Target, the bacterial protein GrpE: MKKDKIKNKEIVAELKGQLARALADYDNLRKRTEEERQALYKYSSQRIIARFLPLFDMFEAAQNHINDSGLAIAIKECRDLLKEEGVNEIQAGEGEQFDENTQDVVEVVEGGQKGKIKEVVLKGYKYSDGYIIRHAKVKVYGGLTEKQKDENIKKEEKNNG

Starting binder, a minibinder of 63 residues: NFAERIFRALERAARRGGDSDAFRAFVRAFRRYDDDDGDPDSEEAFDQFFEALRMFAKFLLSQ

Computed backbone of the complex, before any changes:
Amino acid sequence: MKKDKIKNKEIVAELKGQLARALADYDNLRKRTEEERQALYKYSSQRIIARFLPLFDMFEAAQNHINDSGLAIAIKECRDLLKEEGVNEIQAGEGEQFDENTQDVVEVVEGGQKGKIKEVVLKGYKYSDGYIIRHAKVKVYGGLTEKQKDENIKKEEKNNG
Amino acid sequence: NFAERIFRALERAARRGGDSDAFRAFVRAFRRYDDDDGDPDSEEAFDQFFEALRMFAKFLLSQ
């Protein structure tokens, strides 16, 4: 009788251990499966969104010219849809410092304050987690060239003379 | 899917605005395309949708 109780306790303990391992394995598999599913969704949406953005740029450019109330509503709804997908516009504006991590230079304009944005030519977009879908394209100031600096020095020398 | 959501946004805006025959013509073309193709996951159908959208955008820019 004591020997049978002890053996039954050992069997129950072994079965509880097997169950605990199985539940842990199941939970780990469930978590990994969900992570893989979310990654596949993100890749699919990313490809679609990257192809949509150039067209969205064209709609916004057309609206600047047409100024149609129906198109304005459509643009707003498309912008809201992008936000729902976790896509945000990259911060870039006139007078701000150029940021090479999120922006590409398409033109350097002489004069101004070197490294400041003159104009945003094309909006950039990124996911909320920081993954960049498309860099913003900007024109930046280059400051005075060495030739311009030399000409200014010559002007000052003439004025002193 | 994302493409259908874009279409629904453009369609809803056209119904509310009602101001552009060209915009409504685009919406009608997209609906015809979507009705004729039962496989929205097809690479070819997806490419055709974006090409139609591109041609409409180019038309708007030319106005």

The site is a largely helical face of GrpE with a hydrophobic center. Helix 1 of the binder rests F2 among target I48, I49, F52, L81, L82 and E85, while its R5 and R12 form salt bridges with target E84 and E77. Binder helix 3 runs along target I48, F52, L55, M58 and F59, and its E43 and D47 pair with target R47 and R51.

All structures here are modeled rather than measured, so every effect on binding is a prediction. Each round is compared with the reference, the best design up to that point.

## Round 1: F2Y and R5M

Binder F2 sits in the cluster around target I48, F52 and L81, and R5 lies against target L81 while pairing with E84. Together, the mutations are predicted to impair binding and are dropped. The variant has no reliable pose. Burying a hydroxyl or losing the salt bridge could each be costly, but the round cannot separate them.

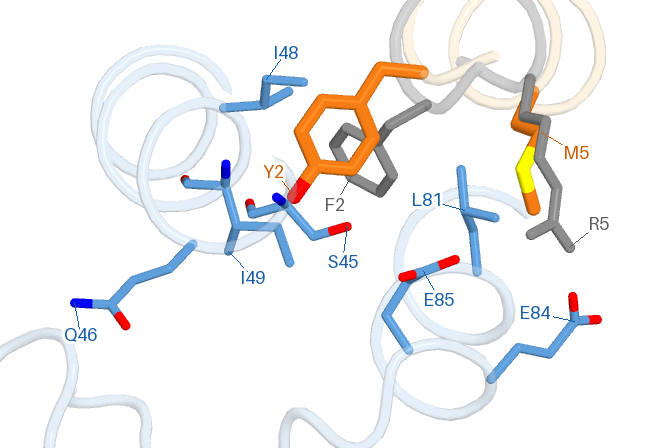
F2Y and R5M laid onto the reference pose near target I48, L81 and E84, with old side chains gray, new ones orange and target residues blue. Here and below, any dashes link polar atoms that lie close in one sampled model; the text goes by what most predictions agree on, which may be fewer bonds.

## Round 2: A57R

Binder A57, on helix 3, touches target M58 and F59. With arginine there, predicted affinity falls, and the starting design remains the reference. No dependable binding mode emerges, plausibly because a long, charged side chain suits this close nonpolar contact poorly.

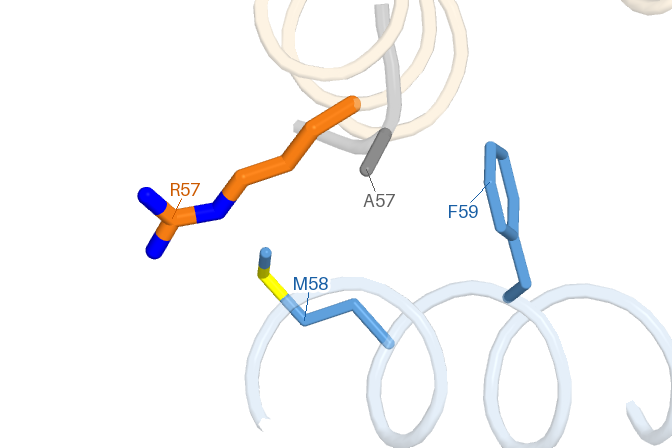
A57R beside target M58 and F59.

## Round 3: R5W and Q63K

Binder R5 contacts target L81 and E84, while the terminal Q63 touches target I66 and makes a backbone hydrogen bond to H65. The pair is computed to be unfavorable and is not kept. The binder's placement becomes uncertain. As in round 1, the E84 salt bridge is removed, but a second mutation again clouds the cause.

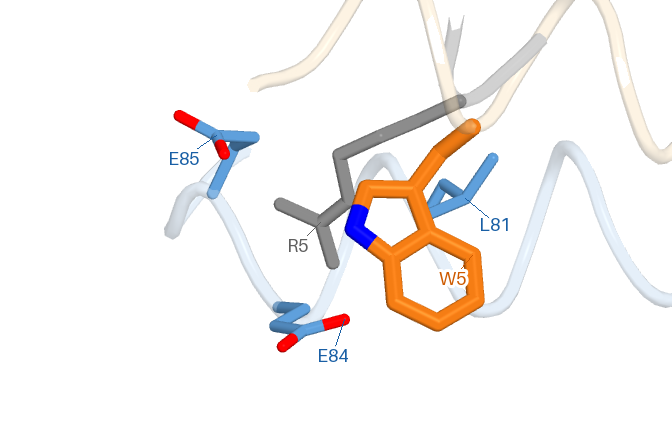
R5W near target L81, E84 and E85.

## Round 4: I6S

Binder I6, on helix 1, leans on target F52. Serine leaves predicted binding about the same, so the reference stands. S6 still reaches F52, and binder L10 gains target C78, while binder F2 loses target I48 and binder L53 loses F52. The bulk of isoleucine appears dispensable here.

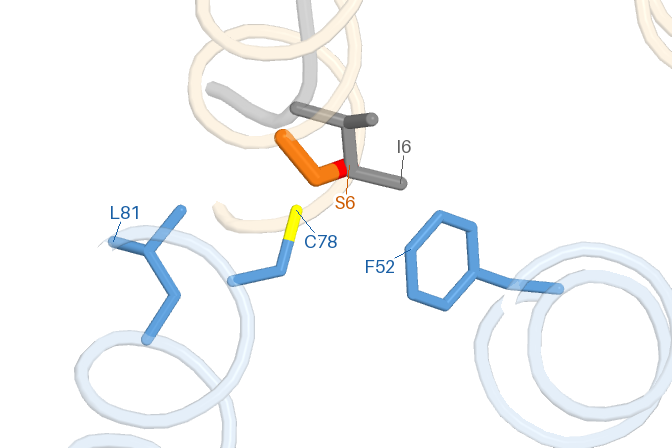
I6S with target F52, C78 and L81.

## Round 5: F50M

Binder F50, on helix 3, spans target I48, R51, F52 and L55. Predicted affinity is essentially unchanged by methionine, which is not adopted. M50 retains only R51, suggesting that the ring's broad contact contributes less than its extent implies.

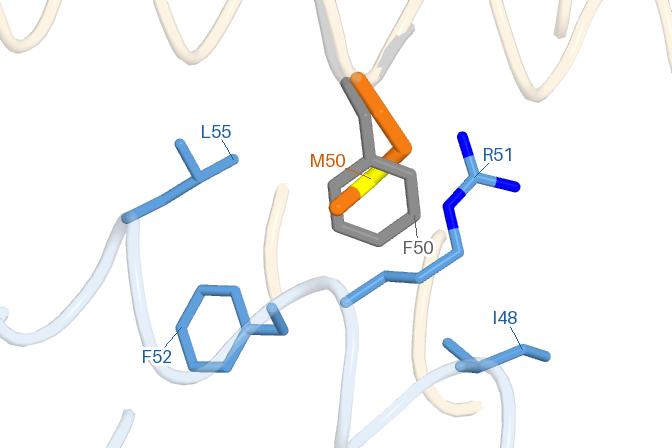
F50M facing target I48, R51, F52 and L55.

## Round 6: F2R

This mutation returns to binder F2, nestled among target I48, I49, F52, L81, L82 and E85. Arginine is predicted to destabilize the complex and is discarded. The model cannot settle on a pose. Despite the nearby E85, this pocket probably prefers a wholly nonpolar group, which would also fit the tyrosine result in round 1.

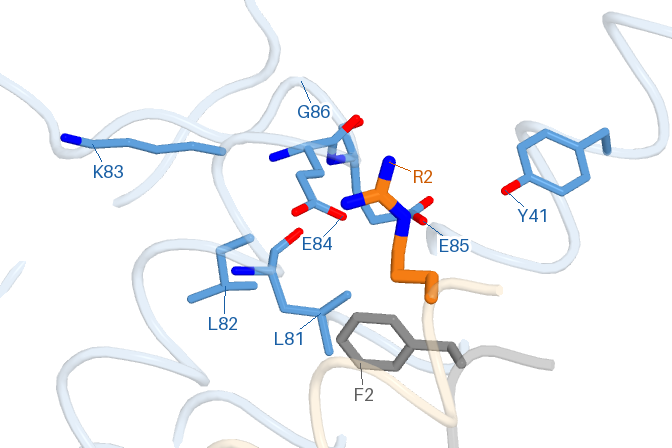
F2R superimposed on the reference pose near target L81, L82, E84 and E85.

## Round 7: K58Y

Binder K58 lies against target M58. Tyrosine is computed to be roughly neutral, and lysine stays. Y58 keeps the same contact, while farther along the helix binder E43 loses its salt bridge to target R47. The ring seems to offer little beyond the lysine's aliphatic stem.

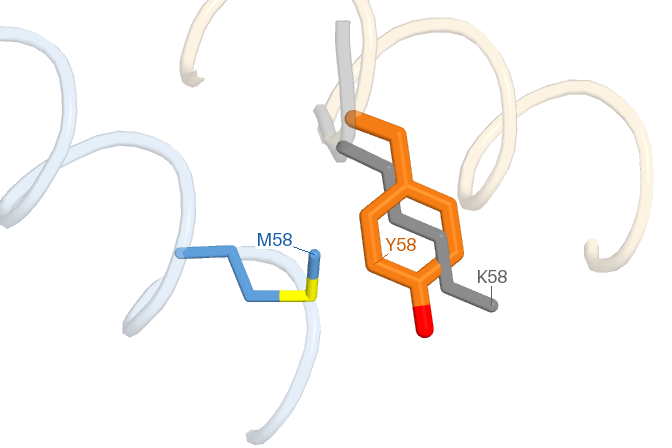
K58Y next to target M58.

## Round 8: L10H and Q63N

Binder L10 only grazes target A74 and C78, and Q63 meets target H65 and I66. The combination is predicted to weaken binding sharply and is set aside. No trustworthy pose remains. A polar histidine may disturb the hydrophobic seam along helix 1, though the change at the terminus could also contribute.

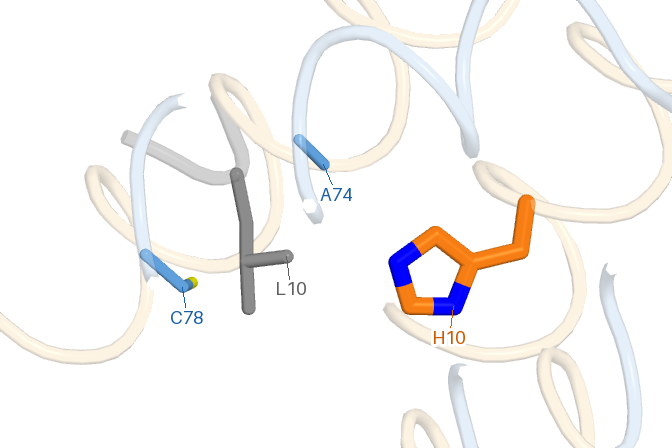
L10H overlaid on the reference pose beside target A74 and C78.

## Round 9: R16S and A57K

Binder R16 brushes target I73, and A57 contacts target M58 and F59. Predicted affinity falls, so neither mutation carries forward. The complex is no longer modeled with confidence. Lysine may repeat the problem of arginine in round 2, a long cation against nonpolar surface, but R16S cannot be excluded as a cause.

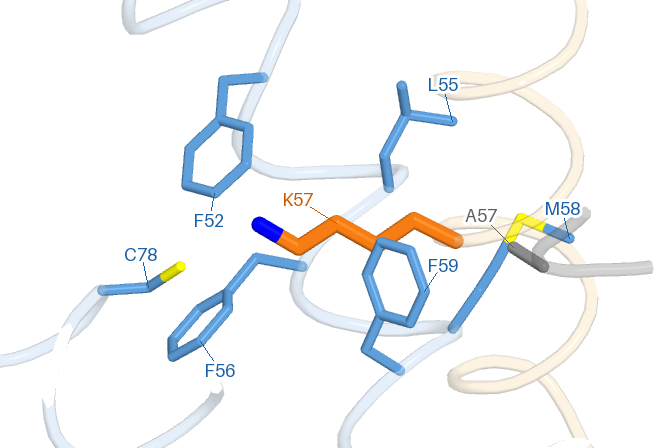
A57K placed on the reference pose near target L55, M58 and F59.

## Round 10: L60K

Binder L60, near the end of helix 3, rests on target F59. Lysine is computed to be unfavorable, leaving the reference as it was. The variant lacks a convincing pose, and the likely reason is that a charge replaces a hydrophobic partner for the F59 ring.

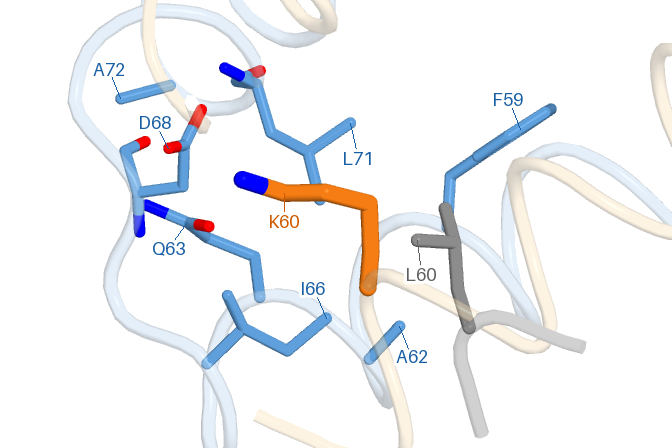
L60K laid onto the reference pose near target F59, A62, I66 and L71.

## Round 11: I6L and D39K

Binder I6 touches target F52, whereas D39 lies in a loop without lasting target contact. Together the mutations are predicted to strengthen binding greatly, and this variant becomes the reference.

L6 reaches target L81 as well as F52, and K39 remains off the interface. Elsewhere, binder D19 and S20 form backbone hydrogen bonds to target D68, and D19 also bonds to the backbone of target S69. Binder A9 loses its packing on target E77, and L53 loses target F52. Leucine may reseat helix 1, or the charge reversal may favor a different binder conformation; neither mutation is tested alone.

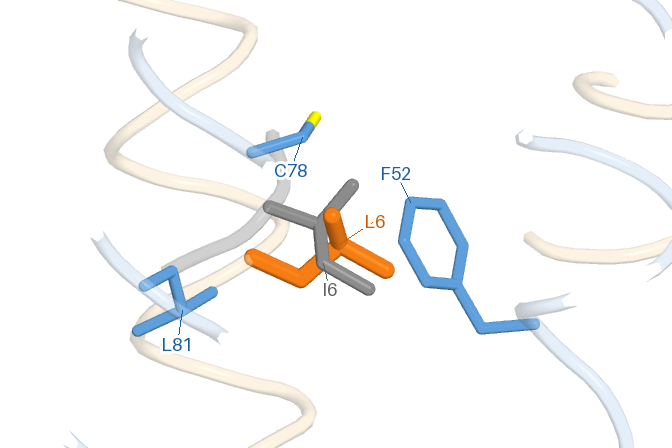
I6L among target F52, C78 and L81.

## Round 12: R16Y

In the new reference, binder R16 lies on target I73. Tyrosine is predicted to impair binding and is not retained. Y16 hardly reaches I73, and hydrogen bonds from binder D19 and S20 to target D68 and S69 are lost. The long, flexible arginine may help hold the neighboring binder loop against the target.

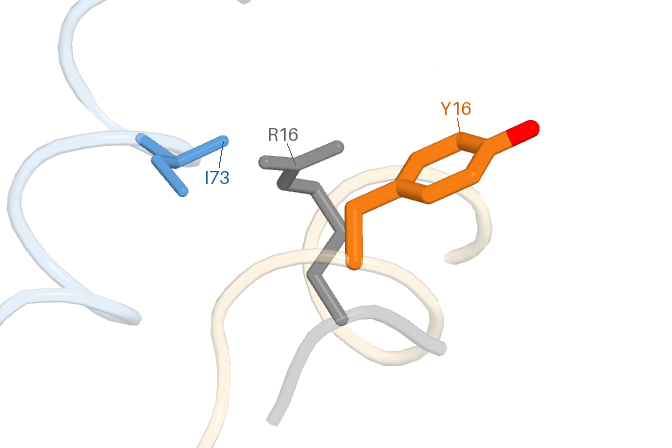
R16Y beside target I73.

## Round 13: A13L

Binder A13, on helix 1, contacts target A74. With leucine, predicted affinity falls, so alanine stays. L13 touches both I73 and A74, but binder R16 loses I73, and D19 moves away from target D68, giving up its backbone hydrogen bond. The larger side chain probably wedges this end of the helix outward.

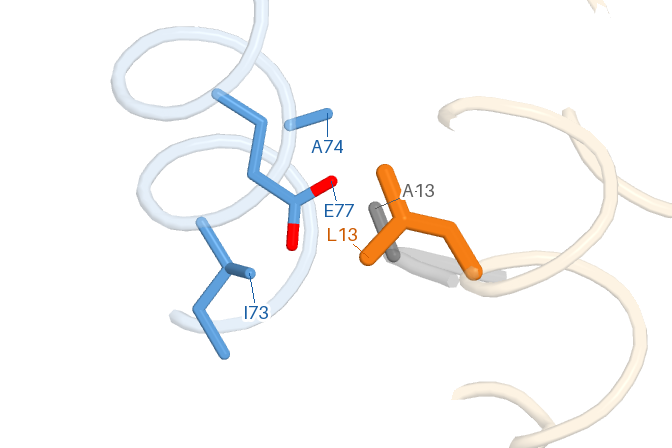
A13L facing target I73, A74 and E77.

## Round 14: A9I

Binder A9 now makes only glancing contact with target E77. Isoleucine is predicted to stabilize the complex and joins the reference. I9 packs against target A74, E77, C78 and L81, and binder F50 picks up target I48, although binder L6 loses L81 and A13 loses A74. Position 9, unlike position 13 one turn away, apparently has an empty space for a branched hydrophobe to fill.

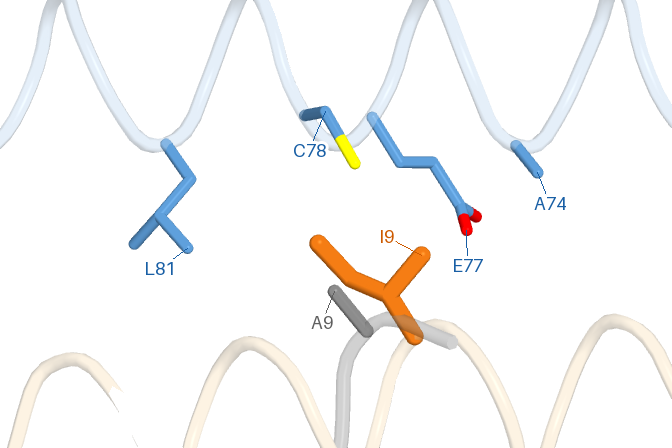
A9I with target A74, E77, C78 and L81.

## Round 15: F50L

Binder F50 again covers target I48, R51, F52 and L55. Leucine is predicted to improve binding and is carried forward. L50 keeps only R51 and L55, while binder A22 gains target I66. A compact side chain may let the binder settle more closely, but the contacts do not fully explain the gain. Methionine, also nonaromatic, was neutral in the starting design.

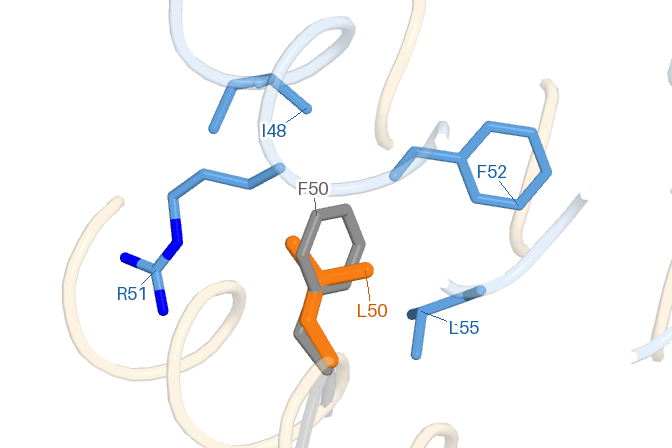
F50L against target I48, R51, F52 and L55.

## Round 16: R16Y and D19V

Binder R16 now touches target I73 and forms a salt bridge with E77. Binder D19 hydrogen bonds to target D68 and S69, despite sitting near the like charge of D68. The pair is computed to be strongly unfavorable and is dropped.

Y16 has no persistent target contact, V19 rests on target G70, and binder S20 loses its hold on D68. Binder I9 regains target A74. The polar network is probably worth more than any relief of charge repulsion. R16Y was already unfavorable in round 12, so the share due to D19V is unclear.

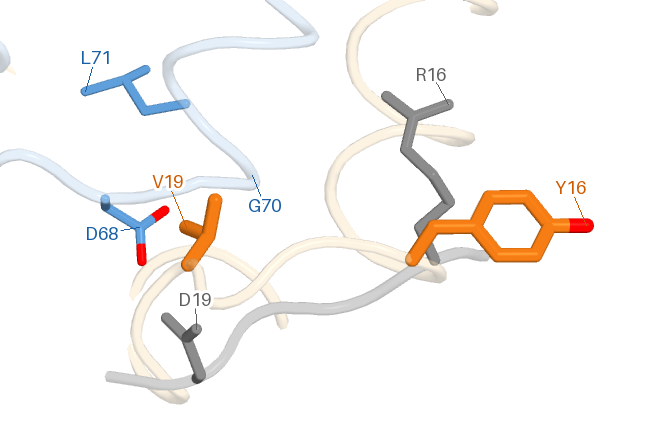
D19V and R16Y near target D68, G70 and L71, with the old binder laid onto the new pose.

## Round 17: L10F and R32E

Neither binder L10, on helix 1, nor R32, on helix 2, has a stable target contact in the reference. Predicted binding is about level after both mutations, and they are not kept. F10 reaches target F59 and C78, binder I9 gains target A74, and E32 stays off the interface. Meanwhile binder A22, F26 and L53 lose target I66, F59 and L55, respectively, so the ring may simply trade one set of contacts for another.

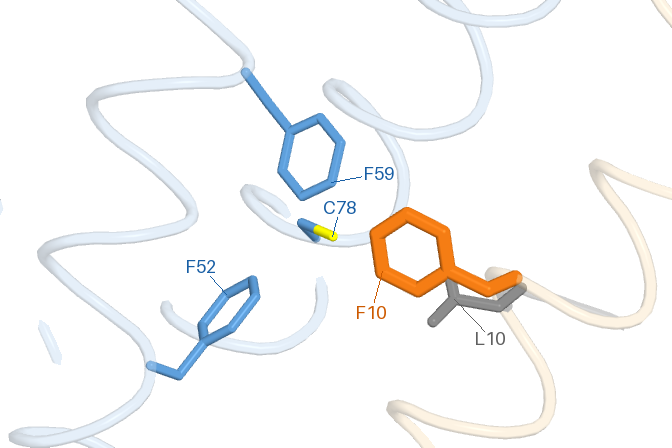
L10F near target F52, F59 and C78.

## What the target favors

The best design carries I6L, A9I, D39K and F50L. Its modeled interface is confident, and its predicted binding is far stronger than that of the start.

Final binder: NFAERLFRILERAARRGGDSDAFRAFVRAFRRYDDDDGKPDSEEAFDQFLEALRMFAKFLLSQ

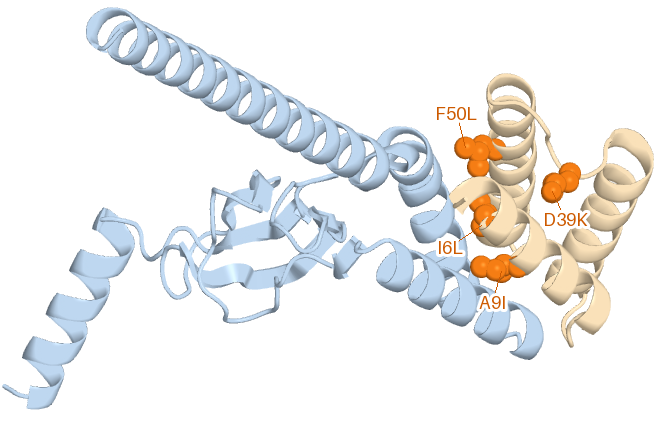
The final complex, with the target pale blue, the binder pale orange and the side chains that differ from the start as orange spheres.

The predictions favor nonpolar coverage of GrpE's hydrophobic center, with each side chain sized to its space. On binder helix 1, that means phenylalanine at 2 in the pocket around target I48, F52 and L81, isoleucine at 9 against target C78 and L81, and a small residue at 13. Leucine at 6 is favored, with the caveat that it was tested only alongside D39K. On helix 3, they favor leucine at 50 against target R51 and L55, and alanine at 57 and leucine at 60 against target F59. Binder position 58 tolerates either lysine or tyrosine.

Around this center, the models favor polar partners. Binder R16 and the loop residues D19 and S20 engage target E77, D68 and S69. Binder R5 and R12 pair with target E84 and E77, and E43, D47 and E51 with target R47 and R51, though none of these binder residues is tested alone.

The predictions argue against positive charge at binder positions 2, 57 and 60, added bulk at 13, and tyrosine at 16. They favor new packing where it fills a gap while leaving the hydrogen bonds to target D68 and S69 intact.